# Designing a helical minibinder against RecX

A phenylalanine on a strand of RecX, a regulatory protein from an Anaerolineae bacterium, offers its ring to a binder amid leucine, valine and alanine side chains. From this nonpolar patch, the site extends across neighboring helices and loops. Every structure and binding effect described here is predicted by computation, not measured in a laboratory.

Target sequence: MTGTVTALKFQRRNRQRVSVYLDGAYAFGLPDTVAAQLRIGQTLTDGELAELKEQDNLERAYQRTLVLLSHRARSVMEIHRYLERLEVTQEAIAIIVERLTGYGYLDDLKFAQAWVSDRERFRPRSPAALRNELREKGISQEIIAQVLSEIDQDASAQHAAEAYARRLQHLDERSFRQKLGNHLLRRGFAHSVVWKVVDQMWQQQQDDNPQEEFNSWQ

Starting binder, 66 residues: MTRKEVLKAIKRILDKLNIPLIQYRYALPRMGFSEEEVDERSEAMKQAIRRVRHRLLRFLFRRFNR

Here is the predicted structure of the unmutated complex.
Amino acid sequence: MTGTVTALKFQRRNRQRVSVYLDGAYAFGLPDTVAAQLRIGQTLTDGELAELKEQDNLERAYQRTLVLLSHRARSVMEIHRYLERLEVTQEAIAIIVERLTGYGYLDDLKFAQAWVSDRERFRPRSPAALRNELREKGISQEIIAQVLSEIDQDASAQHAAEAYARRLQHLDERSFRQKLGNHLLRRGFAHSVVWKVVDQMWQQQQDDNPQEEFNSWQ
Amino acid sequence: MTRKEVLKAIKRILDKLNIPLIQYRYALPRMGFSEEEVDERSEAMKQAIRRVRHRLLRFLFRRFNR
């Protein structure tokens, strides 16, 4: 079967989609970037129609992963499992994961750092438990080892920060972060540790309500 | 530039626009913004990205299908 593109129209309620008309009749919708490959007057074969539908499926799956990532960081394995549940082919999954990783939307190191930081703050765990949790998320042994080694620095930096922050009680946020951060950097703590500890100390100084228990996991 | 070349450049631009949207949601709390402020700014950024996307793709369609 073949058909000739006679019109390409942005959809009124979703301008990211384009209605494709073949031989004067509505045929299907495509993502705007996929439809942009088409020309009015172009004849499409069955093979080309199948490719366009596959590109539509791939782009829709990609957009769904962006929605997941807009709520929290995800590991590569979490995205893989999600796409498998949507019955996305392994070839298409590889393309989507490579695209997300290339733009920095997936980063298992940053995911693991956030995971451990959250657990240390709200649900302290043994190193063995943290290791098992991260392994279940598909995090590599090298990243697990790195993130667990950073916990030791966190404890030392927290102690140093608590002692020094008493001198900074009346500063505004900008001055507090600058002076405390510079102090910890001079003591040789890694930048990632310093930034995290400074954030924690500023939040503690704002006198959190004891009833404001962190209970949102979305 | 050919239509294919312009489309390829537009796709790269659009993909890069999503970088700050995702990183923005993780960075703002560390800068002292509330969760409500993060949500508002994230939604405003999504709307801005949609407008830029539509303008770029409409330009492409008009240039190569007129």
């Amino acid at each position: 079967m073949t058909g000739t593109v006679t019109a390409l129209k942005f959809q009124r309620r979703n301008r990211q989609r384009v209605s494709v008309y073949l031989d004067g009749a509505y045929a299907f919708g495509l993502p705007d970037t996929v439809a942009a490959q088409l020309r009015i007057g172009q004849t499409l074969t069955d093979g080309e129609l199948a490719e366009l539908k596959e590109q539509d499926n791939l782009e829709r799956a990609y957009q769904r992963t962006l929605v997941l990532l807009s709520h929290r960081a995800r590991s590569v394995m979490e995205i893989h499992r999600y796409l498998e549940r949507l019955e996305v082919t392994q070839e298409a999954i590889a393309i989507i994961v490579e695209r997300l990783t290339g733009y920095g939307y997936l980063d298992d190191l940053k995911f693991a750092q956030a995971w451990v930081s959250d657990r240390e703050r709200f649900r302290p765990r043994s190193p063995a438990a943290l290791r098992n949790e991260l392994r279940e998320k598909g995090i590599s042994q090298e990243i697990i080892a790195q993130v667990l080694s950073e916990i030791d620095q966190d404890a030392s930096a927290q102690h140093a920060a608590e002692a020094y922050a008493r001198r900074l009680q009346h500063l505004d946020e900008r001055s507090f972060r600058q002076k405390l951060g510079n102090h910890l950097l001079r003591r040789g703590f890694a930048h990632s540790v310093v930034w995290k500890v400074v954030d924690q100390m500023w939040q503690q100084q704002q006198d959190d309500n004891p009833q404001e228990e962190f209970n949102s996991w979305q | 530039m050919t239509r294919k070349e312009v489309l390829k450049a537009i796709k790269r631009i659009l993909d890069k626009l999503n970088i700050p949207l995702i990183q923005y949601r993780y960075a703002l709390p560390r800068m002292g913004f509330s969760e409500e402020e993060v949500d508002e700014r994230s939604e405003a950024m999504k709307q801005a990205i949609r407008r830029v996307r539509h303008r770029l793709l409409r330009f492409l369609f008009r240039r190569f299908n007129r």

The binder's helix 1 runs past the target's A36, Y103, Y105 and S70, while helix 2 covers the patch around target F10. Each round makes substitutions in the parent sequence, the best design so far, and is judged against it.

## Round 1: R12→Q and F61→L

R12, on helix 1, only grazes target Y103, whereas F61, on helix 2, nestles among the target's L8, F10, V18, A35 and A36. The predicted effect is strongly negative, and the parent stays. No reliable binding arrangement emerges. Losing the ring is a plausible cause, but the substitutions are not separated here.

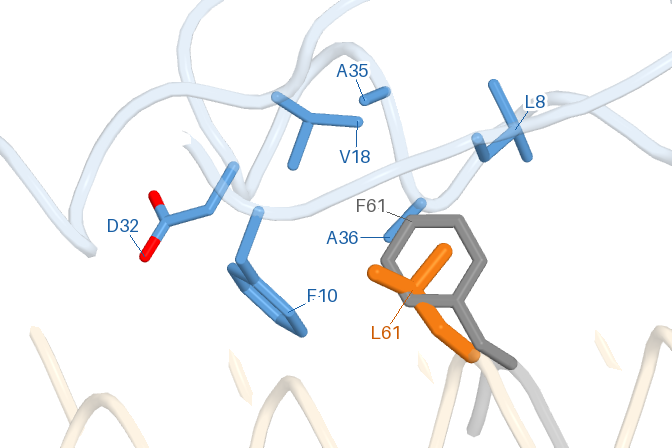
F61→L near target L8, F10, V18 and A36, with the old side chain gray, the new one orange and target residues blue. Dashes in these pictures mark polar contacts in a single prediction; the description keeps to bonds found in a majority of the models.

## Round 2: R53→D and F61→I

R53, on helix 2, lies against target Q16 and forms a salt bridge with target D32; F61 fills the nonpolar patch. This pair scores far below the parent and is dropped. The model cannot place the binder with confidence. Aspartate could repel D32, and isoleucine offers less surface than phenylalanine, so either may contribute.

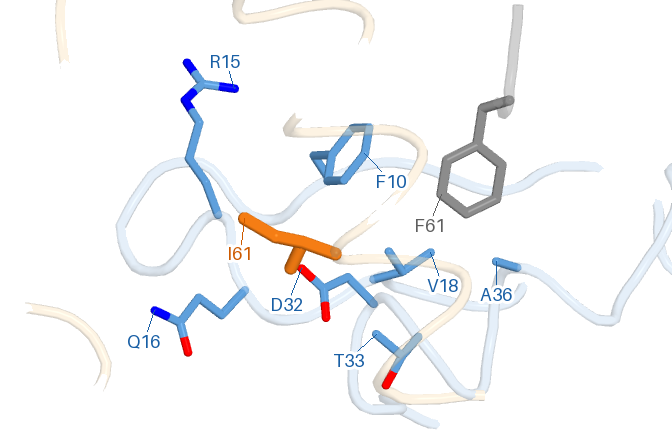
F61→I, superposed on the parent's pose, near target F10, V18, D32 and A36.

## Round 3: F61→M

This time the ring facing target F10 and V18 is replaced alone. The calculation disfavors the substitution, so F61 stays. Again the binder's position is uncertain. Methionine is hydrophobic but flexible, which suggests that the patch needs shape as well as nonpolar character.

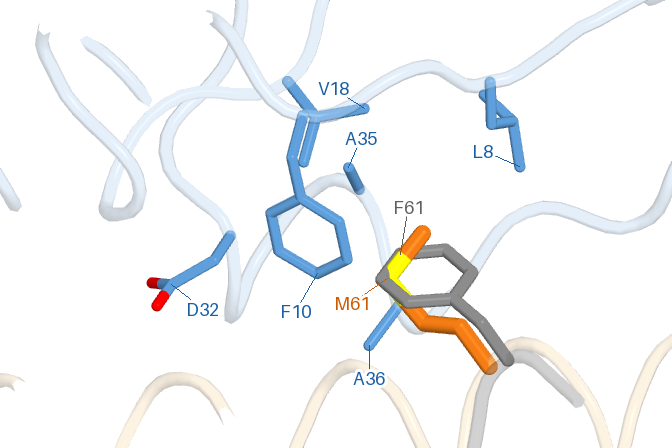
F61→M beside target L8, F10, V18 and A36.

## Round 4: P29→F

P29, late in helix 1, has no consistent contact with the target. The modelled interface improves greatly, and the variant becomes the parent sequence. F29 rests against target H71. Elsewhere, binder E35 now touches and hydrogen-bonds to H71, and binder Y26 meets target L69. The ring probably supplies missing packing surface, while removing proline may also let the helix settle.

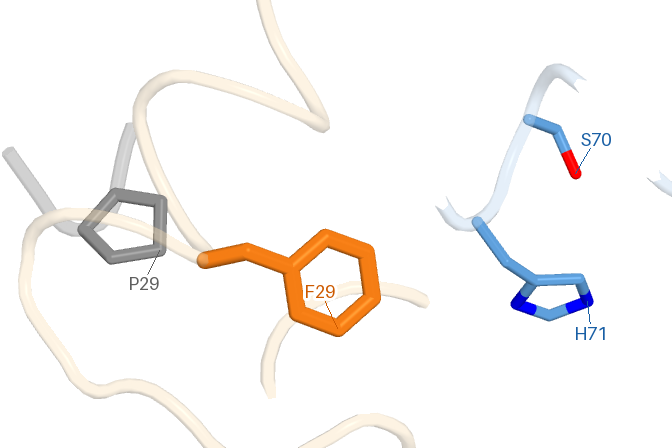
P29→F near target S70 and H71, with the earlier binder superposed on the variant's pose.

## Round 5: E35→Q and F61→V

E35, on helix 2, holds target H71 through packing and a hydrogen bond, and F61 covers the patch around target F10. The combination is predicted to be deleterious and is not kept. Q35 merely brushes H71, and V61 reaches only target A36. Both regions lose contact, apparently more than the new contacts of binder I22 and Y26 can offset.

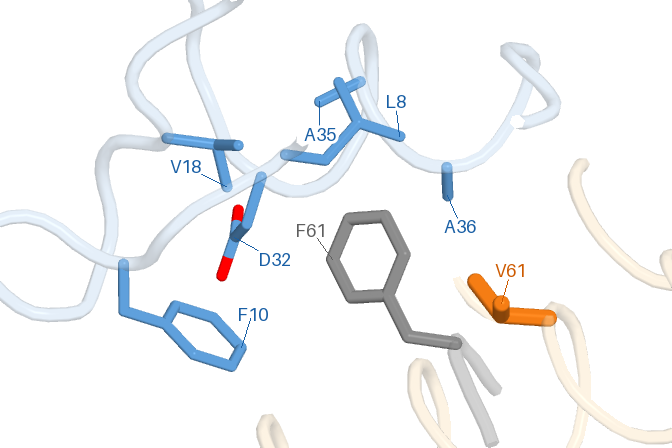
F61→V facing target F10, V18, A35 and A36.

## Round 6: R3→F and N18→Q

On helix 1, R3 hydrogen-bonds to the backbone of target Q37 and lies against that residue and the like-charged R39; N18 touches target Y105. The variant scores below the parent, which is retained. F3 still touches Q37, but its side chain cannot donate the hydrogen bond. Q18 scarcely reaches Y105, and binder D15 loses its backbone hydrogen bond with that tyrosine. Either substitution could be responsible.

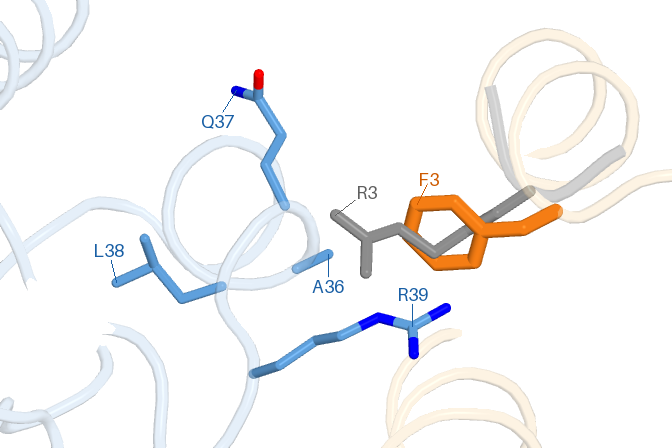
R3→F alongside target A36, Q37, L38 and R39.

## Round 7: K11→L and R30→K

Both positions belong to helix 1: K11 leans on target T33, and R30 sits near another positive charge, target R121. The modelled interface deteriorates, so neither substitution is carried forward. L11 preserves the T33 contact, while K30 finds no lasting partner. Binder E35 loses its hydrogen bond to target H71, which may matter, though the contacts do not reveal which substitution causes this.

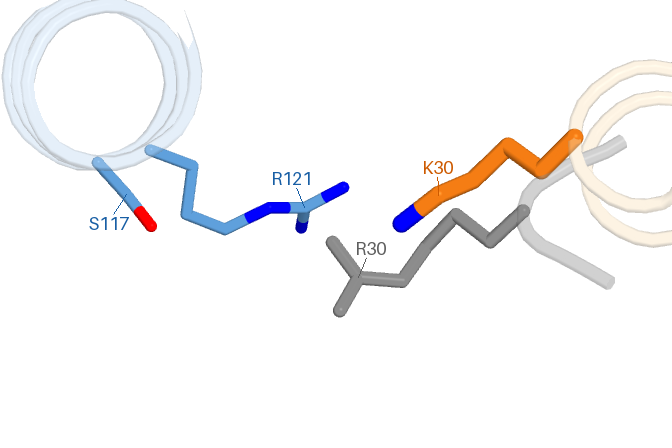
R30→K near target S117 and R121.

## Round 8: F61→L

Leucine now replaces F61, with its contacts across the nonpolar patch, as the sole change. The predicted effect is negative, and phenylalanine remains. L61 touches target F10 and A36 but misses L8, V18 and A35. The smaller side chain seems to cover too little of the patch.

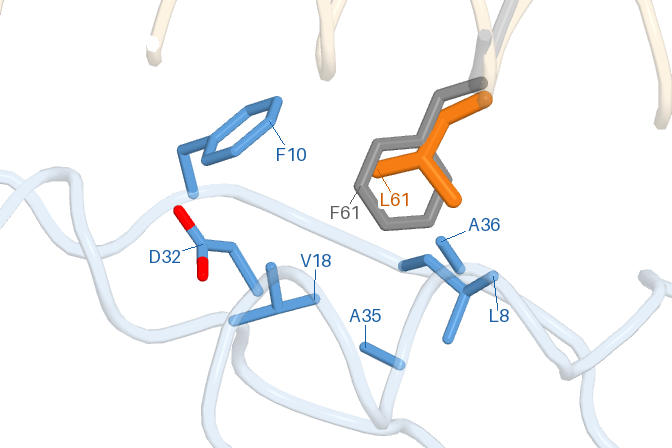
F61→L among target L8, F10, V18, A35 and A36.

## Round 9: L60→V

L60, on helix 2, rests on target A36. The substitution is predicted to be neutral, leaving the parent in place. V60 hardly reaches A36, while binder D15 gains packing and a hydrogen bond with target Y62. Either the leucine contact contributes little or the distant gain balances its loss.

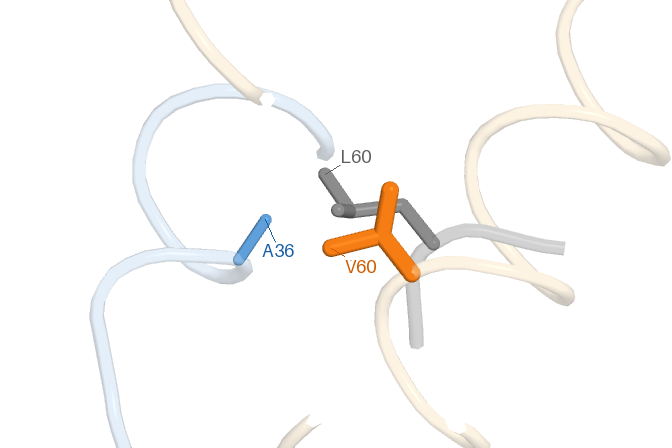
L60→V opposite target A36.

## Round 10: D15→W and R50→Y

D15, on helix 1, forms a salt bridge with target R99 and hydrogen bonds with target Y103 and Y105. R50, on helix 2, just skims target Q16. The calculation strongly disfavors this pair, and it is discarded. No dependable pose is found. Replacing a small, well-connected carboxylate with a bulky indole is the likelier cause, although neither substitution is tested alone.

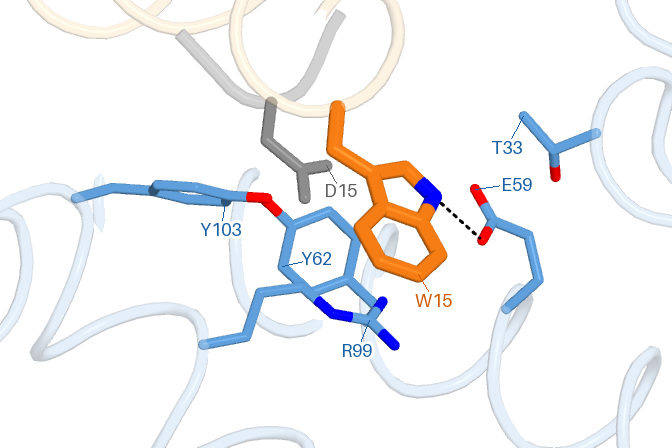
D15→W near target Y62, R99 and Y103.

## Round 11: Y24→F

Y24, on helix 1, has no persistent target partner. The variant scores level with the parent and is not adopted. F24 likewise stays out of contact, so the hydroxyl appears to have no role at the interface.

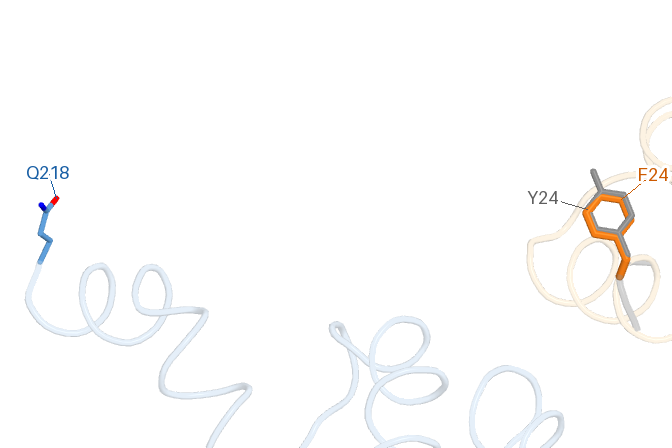
Y24→F shown with target Q218.

## Round 12: I19→Y and H54→F

I19, on helix 1, touches target Y105; H54, on helix 2, lies against target F10 and R15. The predicted effect is positive, and both substitutions enter the parent sequence. Y19 spreads over target G104 and Y105, with a backbone hydrogen bond to the latter. F54 keeps the histidine's partners, and binder D15 gains a hydrogen bond to target Y62.

Glycine leaves room for a broad ring, and phenylalanine may suit F10 better than the more polar histidine does. The benefit belongs to the pair, and comes despite lost packing by binder Y26 and E35.

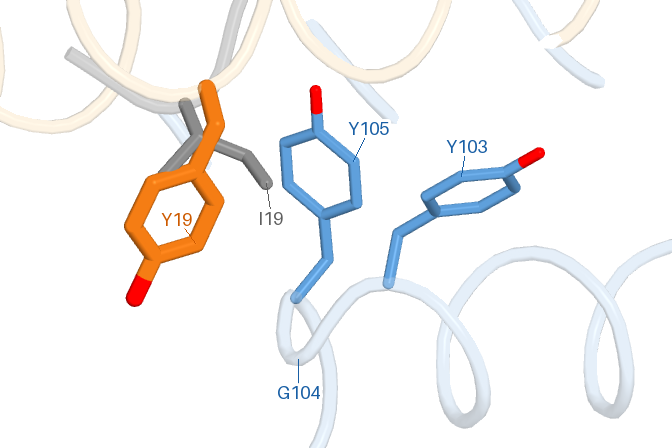
I19→Y beside target Y103, G104 and Y105.

## Round 13: L7→M and F64→V

L7, on helix 1, contacts target A36, and F64, near the binder's C-terminus, lightly touches target R39. The modelled interface deteriorates sharply, so the parent stands. M7 reaches target T33 and A36, and V64 meets target L8. However, binder L57 leaves target F10, and binder N65 loses its hydrogen bond to the backbone of target I40. Helix 2 may have shifted, but these contacts do not fully explain so large a drop.

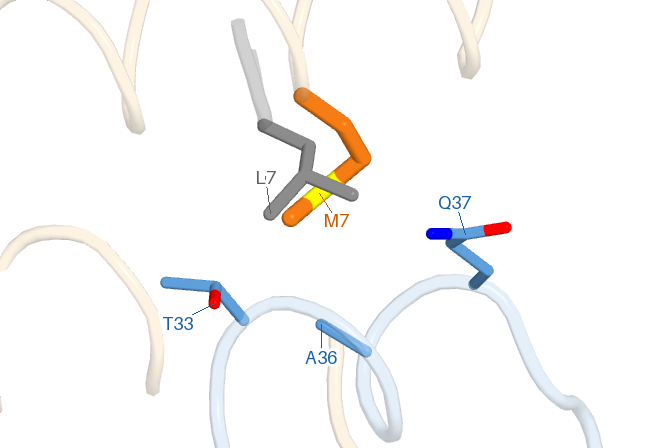
L7→M near target T33, A36 and Q37.

## Round 14: K16→E and F61→V

K16, on helix 1, rests on target Y103, while F61 occupies the nonpolar patch. The calculation disfavors the variant, which is set aside. E16 retains the Y103 contact, but V61 has no stable partner. Binder L7, F54 and L57 also lose packing. This fits the ring supporting its neighbors, although the charge reversal may contribute.

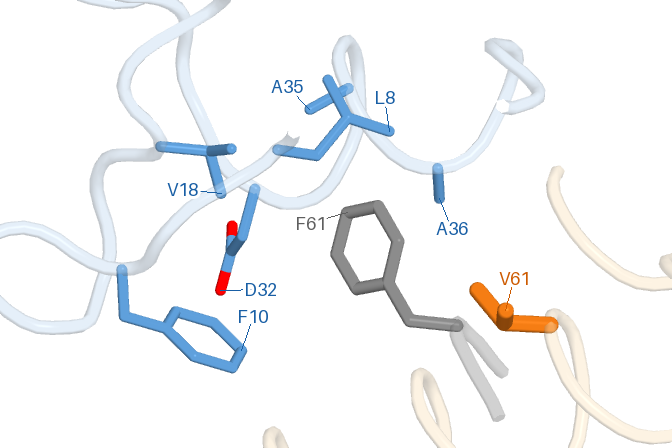
F61→V opposite target L8, F10, V18 and A36.

## Round 15: I22→L and F61→Q

I22, on helix 1, bridges target L69 and Y105, and F61 again starts on the patch around target F10. The pair is predicted to be highly deleterious and goes no further. L22 keeps Y105 and trades L69 for target L66 and S70. Q61 makes no sustained contact, and binder Y19, F54 and L57 lose packing. A polar amide probably suits this patch poorly, but the share due to L22 is unknown.

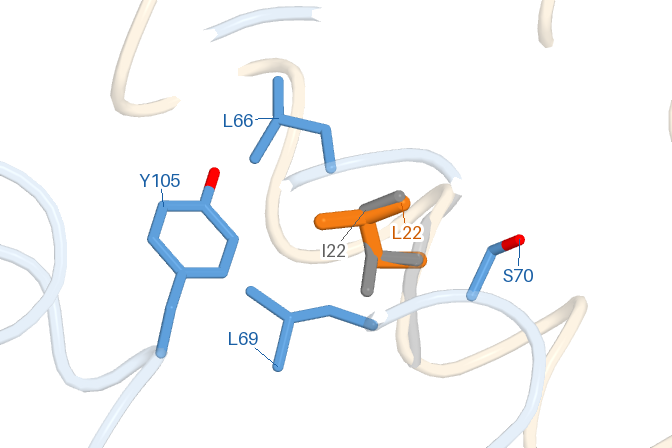
I22→L among target L66, L69, S70 and Y105.

## Round 16: Y26→V

In the current parent, Y26 on helix 1 lies against target R72. The variant scores above the parent and replaces it. V26 touches R72 and target S70, and its backbone hydrogen-bonds to that of S70. Binder R30 gains a salt bridge with target D118, E35 regains packing on target H71, and N65 bonds to the backbone of target L38. The compact side chain likely lets the helix approach more closely.

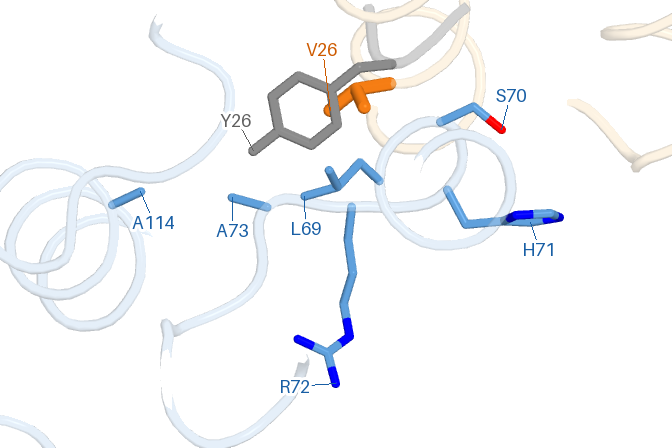
Y26→V near target L69, S70, H71 and R72.

## Round 17: R3→Q

R3 now hydrogen-bonds to the backbones of target A36 and L38, while lying against the positively charged target R39. The predicted effect is negligible, and arginine is retained. Q3 preserves both bonds, removes the like-charge pairing and hydrogen-bonds to R39, although binder N65 loses its bond to L38. Hydrogen bonding may therefore matter more here than charge.

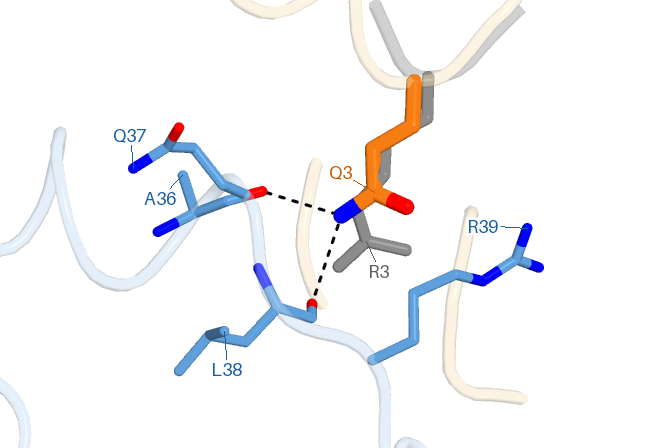
R3→Q beside target A36, L38 and R39.

## The resulting design

The best design comes from round 16 and carries I19→Y, Y26→V, P29→F and H54→F. It scores far above the starting binder, and its interface is predicted with confidence.

Final binder: MTRKEVLKAIKRILDKLNYPLIQYRVALFRMGFSEEEVDERSEAMKQAIRRVRFRLLRFLFRRFNR

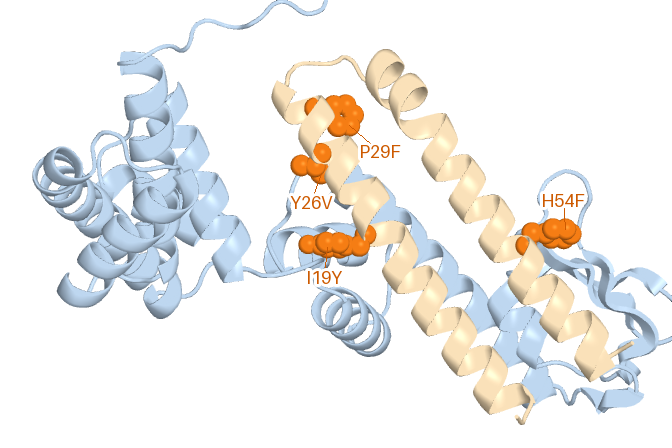
The final complex, with RecX pale blue, the binder pale orange and the side chains that differ from the start as orange spheres.

## What RecX wants from a binder

On helix 2, the predictions favor phenylalanine at binder position 61, over the target's F10, V18, A35 and A36, flanked by nonpolar F54 and L57. Leucine and methionine are each disfavored there, as is every pair containing isoleucine, valine or glutamine at 61. Other aromatic residues remain untested.

On helix 1, they favor a ring at 29 against target H71 and compact valine at 26 beside target S70 and R72. Tyrosine at 19, covering target G104 and Y105, is favored in combination with F54.

The preferred model also keeps polar partnerships: binder D15 with target R99 and Y62, R53 with target D32, E35 with target H71, and R30 with target D118. Evidence for these comes only from contacts and paired substitutions, but it argues against bulk at 15 or an acid at 53. Position 3 accepts arginine or glutamine, both able to bond to the target backbone, while 24 and 60 tolerate the conservative substitutions tried. Above all, the predictions advise against giving up the ring at 61 or leaving proline at 29.